Student: Which surface of the target, a bacterial integron cassette protein, does this antibody Fv cover?

Tutor: A patch of helix, strand and loop, where aromatic side chains lie among charged ones. All structures and binding effects here come from computation, not measurement.

Student: The target sequence is: MKSKKNGKNTLKVEVQNISRHGFWLFVKDKEYFLTFKQFPWFKEAKVSEIQNVQLNHEHHINWPSLDIDLELEALEKPEKYPMFYK

The starting heavy (HC) and light (LC) variable domains are: VH: EVKLVESGGDLVKPGGSLKLSCAASGFTFSDYIMSWVRQTPDKRLEWVATINPDGDETYYPDSVKGRFTISRDNAKNTLYLQMSSLKSEDTAMYYCARNDESLPLAMEYWGQGTTVTVSS VL: DIELTQSPSSLTVTAGEKVTMSCKSSQSLKNSLFSQNALTWYQQKPGQPPKLLIYWASIRDSGVPDRFTGSGSGRDFTLTISSVQAEDLAVYYCQNSLVVPPTFGAGTKLELK

Co-folded model of the target and the binder:
């Protein structure tokens, strides 16, 4: 389904371009690629479940159909170092 | 196929030193966090050391801090554990492990281990 | 440090039975950035190294049969084997994967009658 707006959508968060390796997540004006390797909770999810995403309080990303919650901060920090987990 | 092969385990006296090696193959070694985990004779597992991919950040529990040094040579695909001031409680099977990409404190792959015995 | 208490210390079962074992943490293992539980399960068969079984409390590692199910949250976690096979005889360890030091439970030994 094509968007009504050229190159800019009105949603605060949207999933795009789901592939075998992951998907693109658009959050406000930034894009993030979430691999299934780094975010294994999505690995067995249906397309419709991954696309059902919302942004709460400008920083909390939620997939209600999957019961997955992700802080925006987690997308902006490397996940390979143990000291990033709190 | 990910393969981790430990070597250098031996019988040593208290206060002695020993250097363990782990040869890695089947993956891009320099991309991964690596760890040493030991299993004592009572079968309990204890984390010993972790090193980041670049080798410039290392982490240890208080039980070995100051006595053990984890290091890596990314050109040789080899992980090391330099042990000094060894105590009888350091007697264990020492495993080399590759940490998981999504959960870095989890050990995704383990080697077969090398045995260190510290005895008078 | 986070302590993990596994129970029971051993189980003896008949092949085909359902088994459940517990791992209780002294602190919540919920990761605040991912809102997921950083609890890992390992299987160690006799004479072998530990093998990753389940991570993030409920995600099976590649090649792990679907009879293995990890569940729980916060401080209370369960590993369930829906129909035990002979090759499942092992010691099962849970691990805190949330914070340094990553600590292990004492294990639950699964034996066949």

Tutor: Numbering is sequential along each chain, and residues without HC or LC belong to the target. Each round mutates the incumbent, the best design so far, and only a favorable round replaces it.

Student: Round one is HC E57M/L103F. HC E57 grazes Y81, and HC L103 has no stable contact. What happens?

Tutor: The pair is computed to be unfavorable, leaving no reliable binding pose. Such sparse original contacts don't explain why.

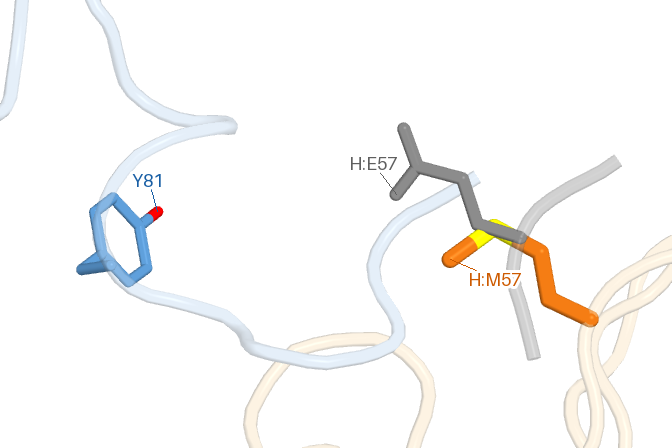
HC E57M near Y81, with old side chains gray, new ones orange and target residues blue. Dashes in these pictures mark polar contacts in a single prediction; some don't hold up in repeat predictions, and the text doesn't count them.

Student: What about HC E101R/S102L? In CDR-H3, the glutamate forms a salt bridge with K37, and the serine rests against Q38 and P40.

Tutor: This is computed to be strongly unfavorable, and the pose becomes uncertain. Arginine may repel K37, or leucine may crowd the serine's niche.

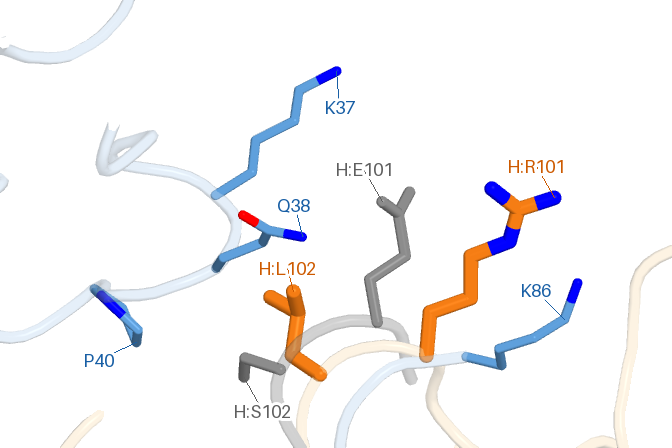
HC E101R/S102L with K37, Q38 and P40.

Student: Next comes HC T50I with LC L98Q. The threonine makes no lasting contact, and the leucine brushes Y85.

Tutor: They are computed to be neutral. Isoleucine stays clear of the target and glutamine only skims F84, so both seem peripheral here.

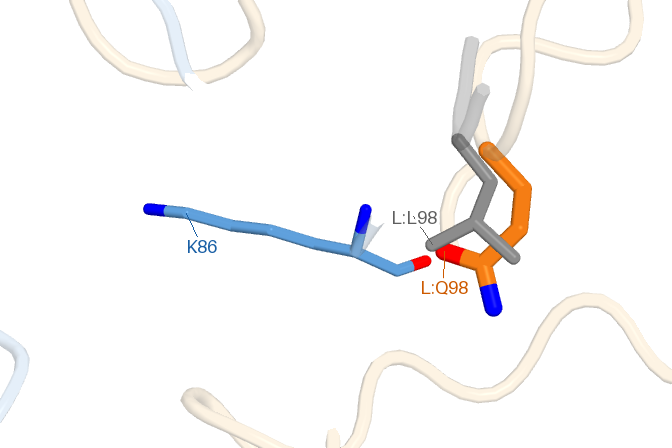
LC L98Q near K86.

Student: And HC E101S with LC I59L, changing the K37 salt bridge and a CDR-L2 contact with P40 and W41?

Tutor: The computed result is essentially unchanged. Leucine keeps isoleucine's partners, and serine still touches K37, though HC N52 leaves Y81. The salt bridge appears dispensable.

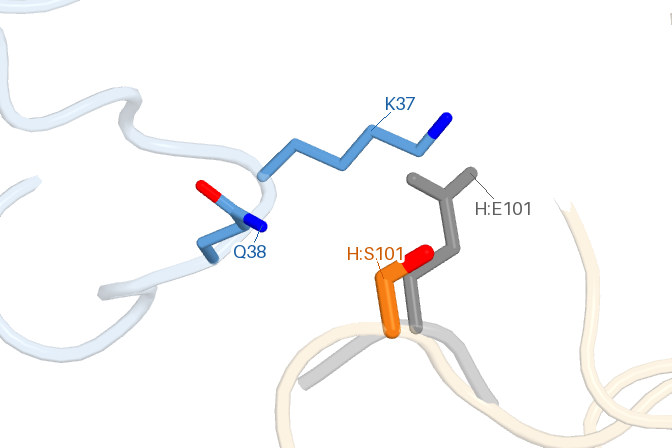
HC E101S beside K37 and Q38.

Student: Now LC F34I/Q36W/Y55I. In CDR-L1, LC F34 nestles among F39, W41, L70 and A74, and LC Q36 meets W41. Framework residue LC Y55 touches P40.

Tutor: The trio is computed to be unfavorable, with no dependable pose. Reshaping so much around P40 and W41 may spoil the fit, but no single mutation can be blamed.

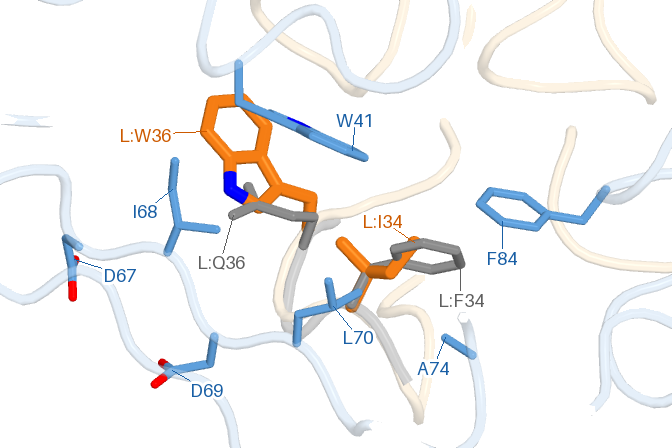
LC F34I/Q36W around W41, L70 and A74.

Student: How does HC S102K with LC F34L fare, replacing the serine against Q38 and P40 and that same phenylalanine?

Tutor: It is computed to be very unfavorable, and no convincing pose emerges. Both larger replacements for HC S102 accompany a lost pose, hinting at limited room, though neither comes alone.

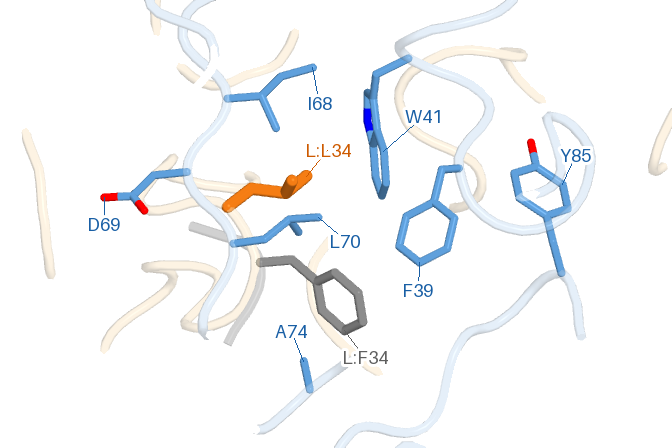
LC F34L among F39, W41, L70 and A74.

Student: Then HC L105P with LC N31D/S35G? HC L105 has no steady partner, LC N31 grazes K86, and LC S35 lies against D69.

Tutor: These are computed to be favorable and enter the incumbent. The pose shifts: proline meets F84, aspartate skims K80 and Y81, glycine barely reaches D69, and HC N52 leaves Y81. Proline might stiffen CDR-H3 while aspartate complements the lysine, but the credit is shared.

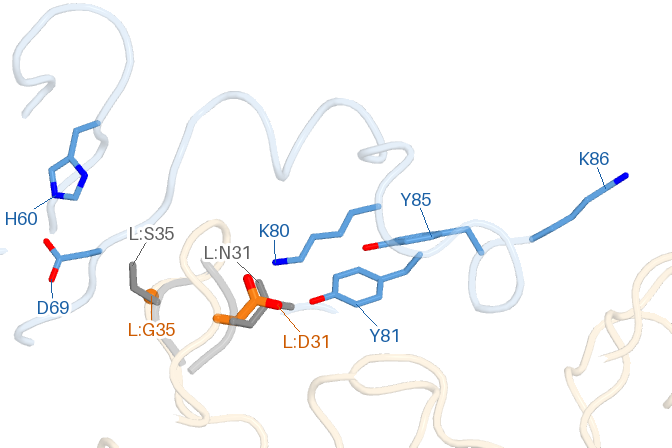
LC N31D/S35G near D69, K80, Y81 and K86.

Student: What of LC S32W/Q36F? The serine now just brushes E71, and the glutamine rests on W41.

Tutor: That pair is computed to be highly unfavorable, without a trustworthy pose. CDR-L1 may lack space for these rings.

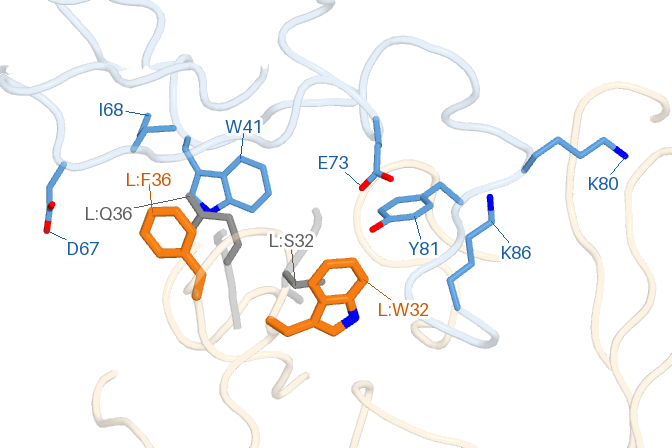
LC S32W/Q36F near W41, E73 and Y81.

Student: Consider HC E101M with LC Y55E, replacing partners of K37 and P40.

Tutor: Again the change is computed to be strongly unfavorable, and the pose is unresolved. Since serine is tolerated at HC 101, methionine's shape or glutamate beside nonpolar P40 seems likelier to blame than the missing salt bridge.

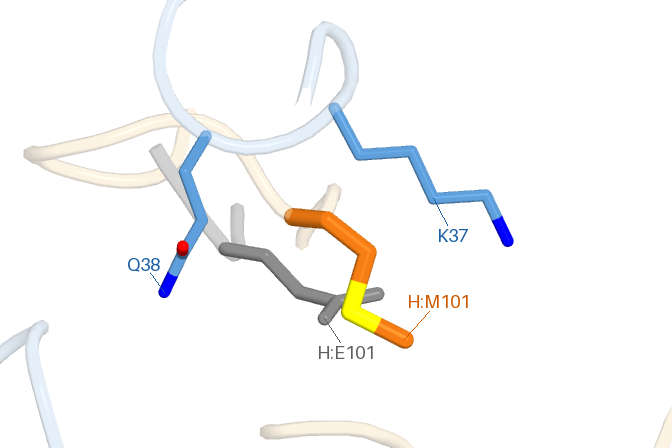
HC E101M beside K37 and Q38.

Student: And HC D31E/E57N/P105L? HC D31 has no stable contact, HC E57 grazes P82 and M83, and HC P105 touches F84.

Tutor: Together they are computed to be unfavorable. Neither polar replacement holds a contact. Leucine reaches M83 and F84, but the pose moves, parting HC Y59 from M83 and LC V100 from F84. Proline may support the loop's shape better.

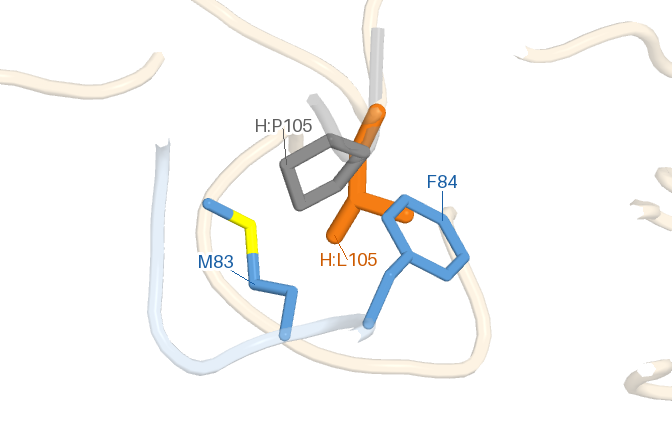
HC P105L beside M83 and F84.

Student: Next is LC F34L/V99A. The phenylalanine contacts F39, W41 and A74, while the valine has no regular partner.

Tutor: This combination is computed to be favorable and becomes the incumbent. Leucine keeps W41 and alanine brushes M83, while HC I33 gains Y85 and HC Y59 gains F84. Smaller side chains may let the HC settle closer. LC F34L's success here also casts suspicion on its earlier companion, HC S102K.

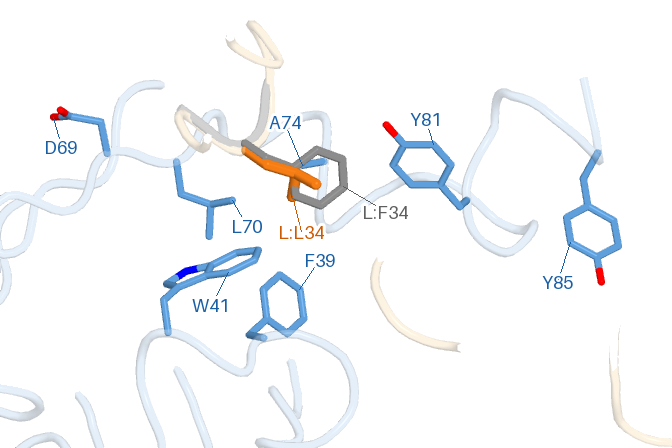
LC F34L near F39, W41 and A74.

Student: What about LC L34F/Q36K, where both existing residues touch W41?

Tutor: They are computed to be heavily unfavorable. Phenylalanine regains its hydrophobic cluster, and lysine touches W41 and hydrogen-bonds to the D67 backbone. Yet HC I33 loses Y85 and LC I59 loses P40, so local gains may disturb the wider fit.

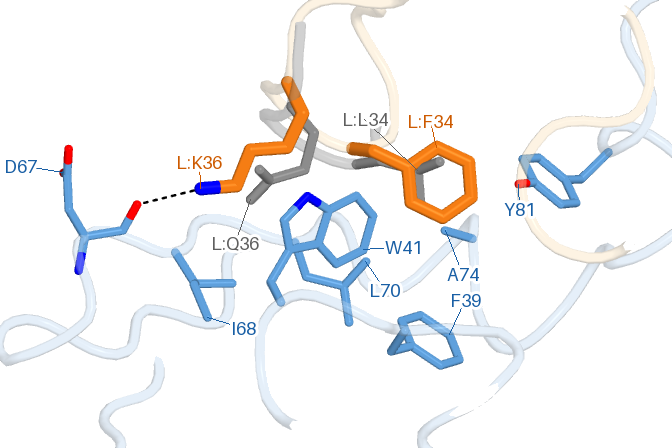
LC L34F/Q36K around W41, D67 and L70.

Student: Now LC L33F/L34A. LC L33 shares a backbone hydrogen bond with E71 and lies against E71, E73 and A74; LC L34 touches W41.

Tutor: The swap is computed to be very unfavorable. The backbone bond survives, but phenylalanine trades leucine's packing for Y81, while alanine touches W41 and Y81. Losing the fit against E73 and A74 is a plausible cost.

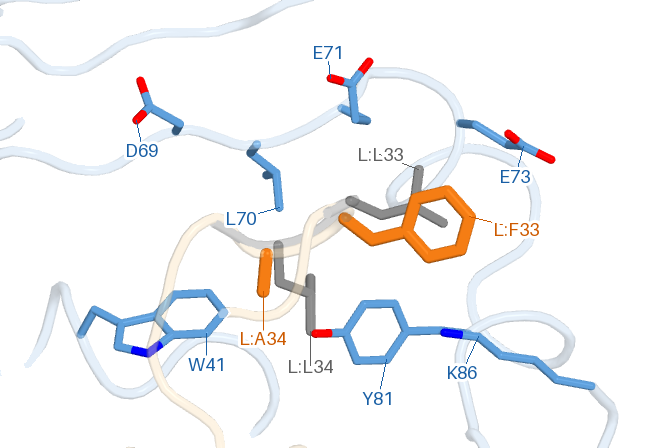
LC L33F/L34A near W41, E71, E73 and Y81.

Student: And HC E101Y with LC S32Y? The glutamate pairs with K37 and has a backbone hydrogen bond to Q38; the serine grazes E71.

Tutor: Both tyrosines together are computed to be strongly unfavorable, leaving the pose in doubt. Either site could be too cramped for a ring.

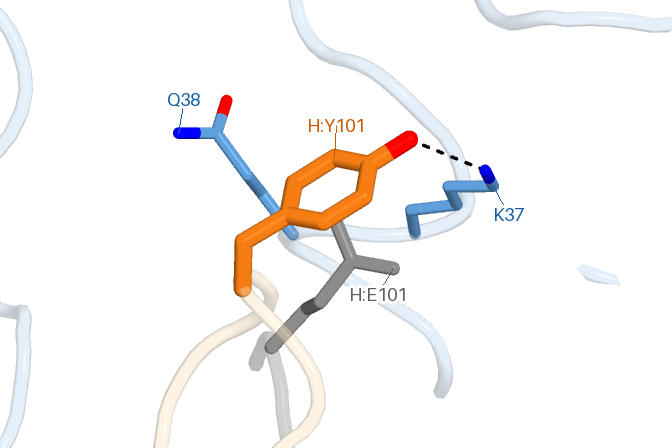
HC E101Y beside K37 and Q38.

Student: How about LC L34F/V100D/P102L? LC L34 touches W41, LC V100 touches M83, and LC P102 has no steady contact.

Tutor: The computed effect is negligible, so the incumbent stays. Phenylalanine spreads across its cluster to K77 and Y81, and the other replacements meet F84. HC D100 takes over the K37 salt bridge from HC E101, and HC I33 loses Y85, so gains and losses may cancel. With LC L34F tolerated here, LC Q36K looks the likelier earlier culprit.

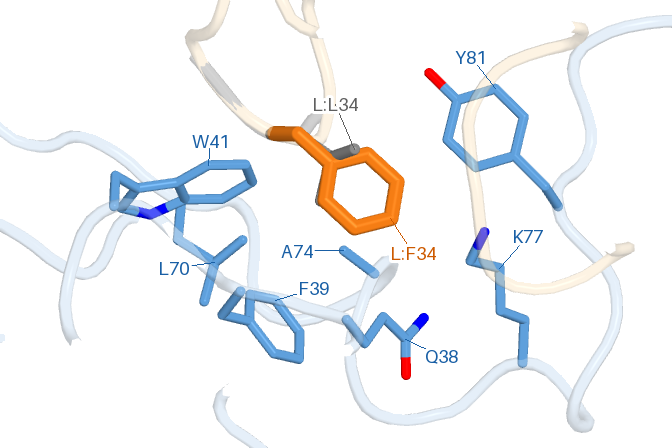
LC L34F among F39, W41, K77 and Y81.

Student: Then HC Y59N with LC S32A? The CDR-H2 tyrosine lies against F84 and hydrogen-bonds to its backbone, and the serine skims E71.

Tutor: This round is computed to be favorable and is kept. Alanine still skims E71, while asparagine bonds to the M83 backbone. The pose shifts, bringing HC W47 and HC T50 onto M83 and HC N52 onto F84, as HC I33 leaves Y85 and HC P105 leaves F84. Removing the ring may make room for M83.

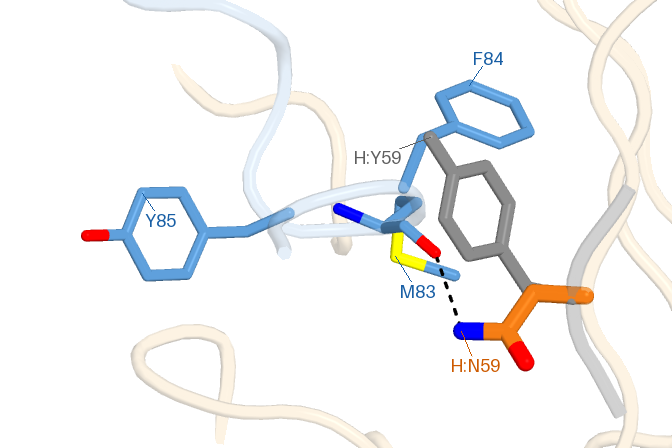
HC Y59N near M83, F84 and Y85.

Student: What about HC I51V/P104R? The isoleucine brushes F84, and the proline rests on Y81.

Tutor: The pair is computed to be favorable and carries forward. Valine has no stable contact, while arginine keeps Y81. In a shifted pose, HC L103 packs against Q38 with a backbone-to-backbone hydrogen bond, and HC I33 meets M83, as the new HC W47, T50 and N52 contacts disappear. Replacing proline may free CDR-H3 to form that bond, though neither mutation is isolated.

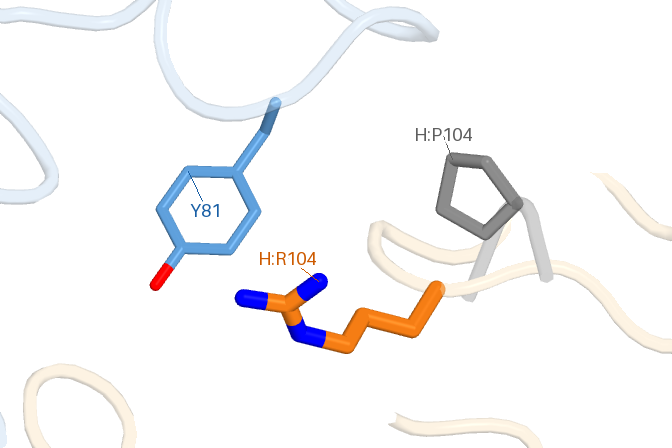
HC P104R beside Y81.

Student: Which design is best overall?

Tutor: That one, carrying HC I51V/Y59N/P104R/L105P and LC N31D/S32A/F34L/S35G/V99A. It is predicted to bind far better than the start, with a confidently modelled interface. Its sequences are: VH: EVKLVESGGDLVKPGGSLKLSCAASGFTFSDYIMSWVRQTPDKRLEWVATVNPDGDETNYPDSVKGRFTISRDNAKNTLYLQMSSLKSEDTAMYYCARNDESLRPAMEYWGQGTTVTVSS VL: DIELTQSPSSLTVTAGEKVTMSCKSSQSLKDALLGQNALTWYQQKPGQPPKLLIYWASIRDSGVPDRFTGSGSGRDFTLTISSVQAEDLAVYYCQNSLAVPPTFGAGTKLELK

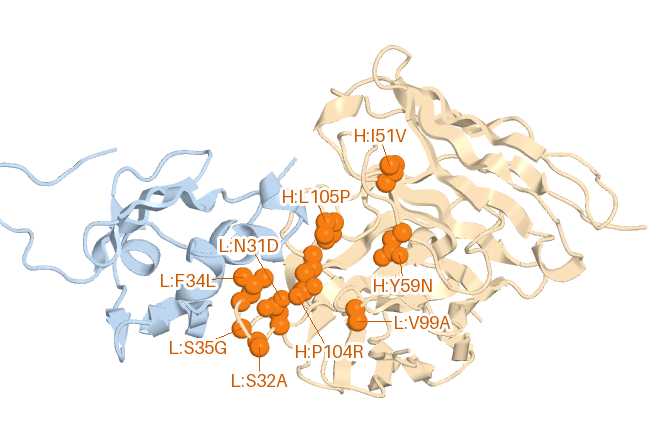
The final complex, with the target pale blue, the binder pale orange and side chains differing from the start as orange spheres.

Student: So what does this target want from a binder?

Tutor: The predictions favor covering P40 and W41 with aromatic and aliphatic side chains, from LC L34, Y55, W56 and I59, alongside polar LC Q36. LC L33 suits E71, E73 and A74, and LC D31 hydrogen-bonds to Y81.

In CDR-H3, they favor glutamate or serine at HC 101 beside K37, a small HC S102, and hydrophobic HC L103 against Q38, F39, Y81 and F84. HC R104 covers Y81, while HC P105 and I33 give M83 nonpolar partners.

They disfavor bulk at HC 102 and LC 32, arginine, methionine or tyrosine at HC 101, and the replacements tried for LC L33, Q36 and Y55. These mutations all come in combinations, so each warning is an inference.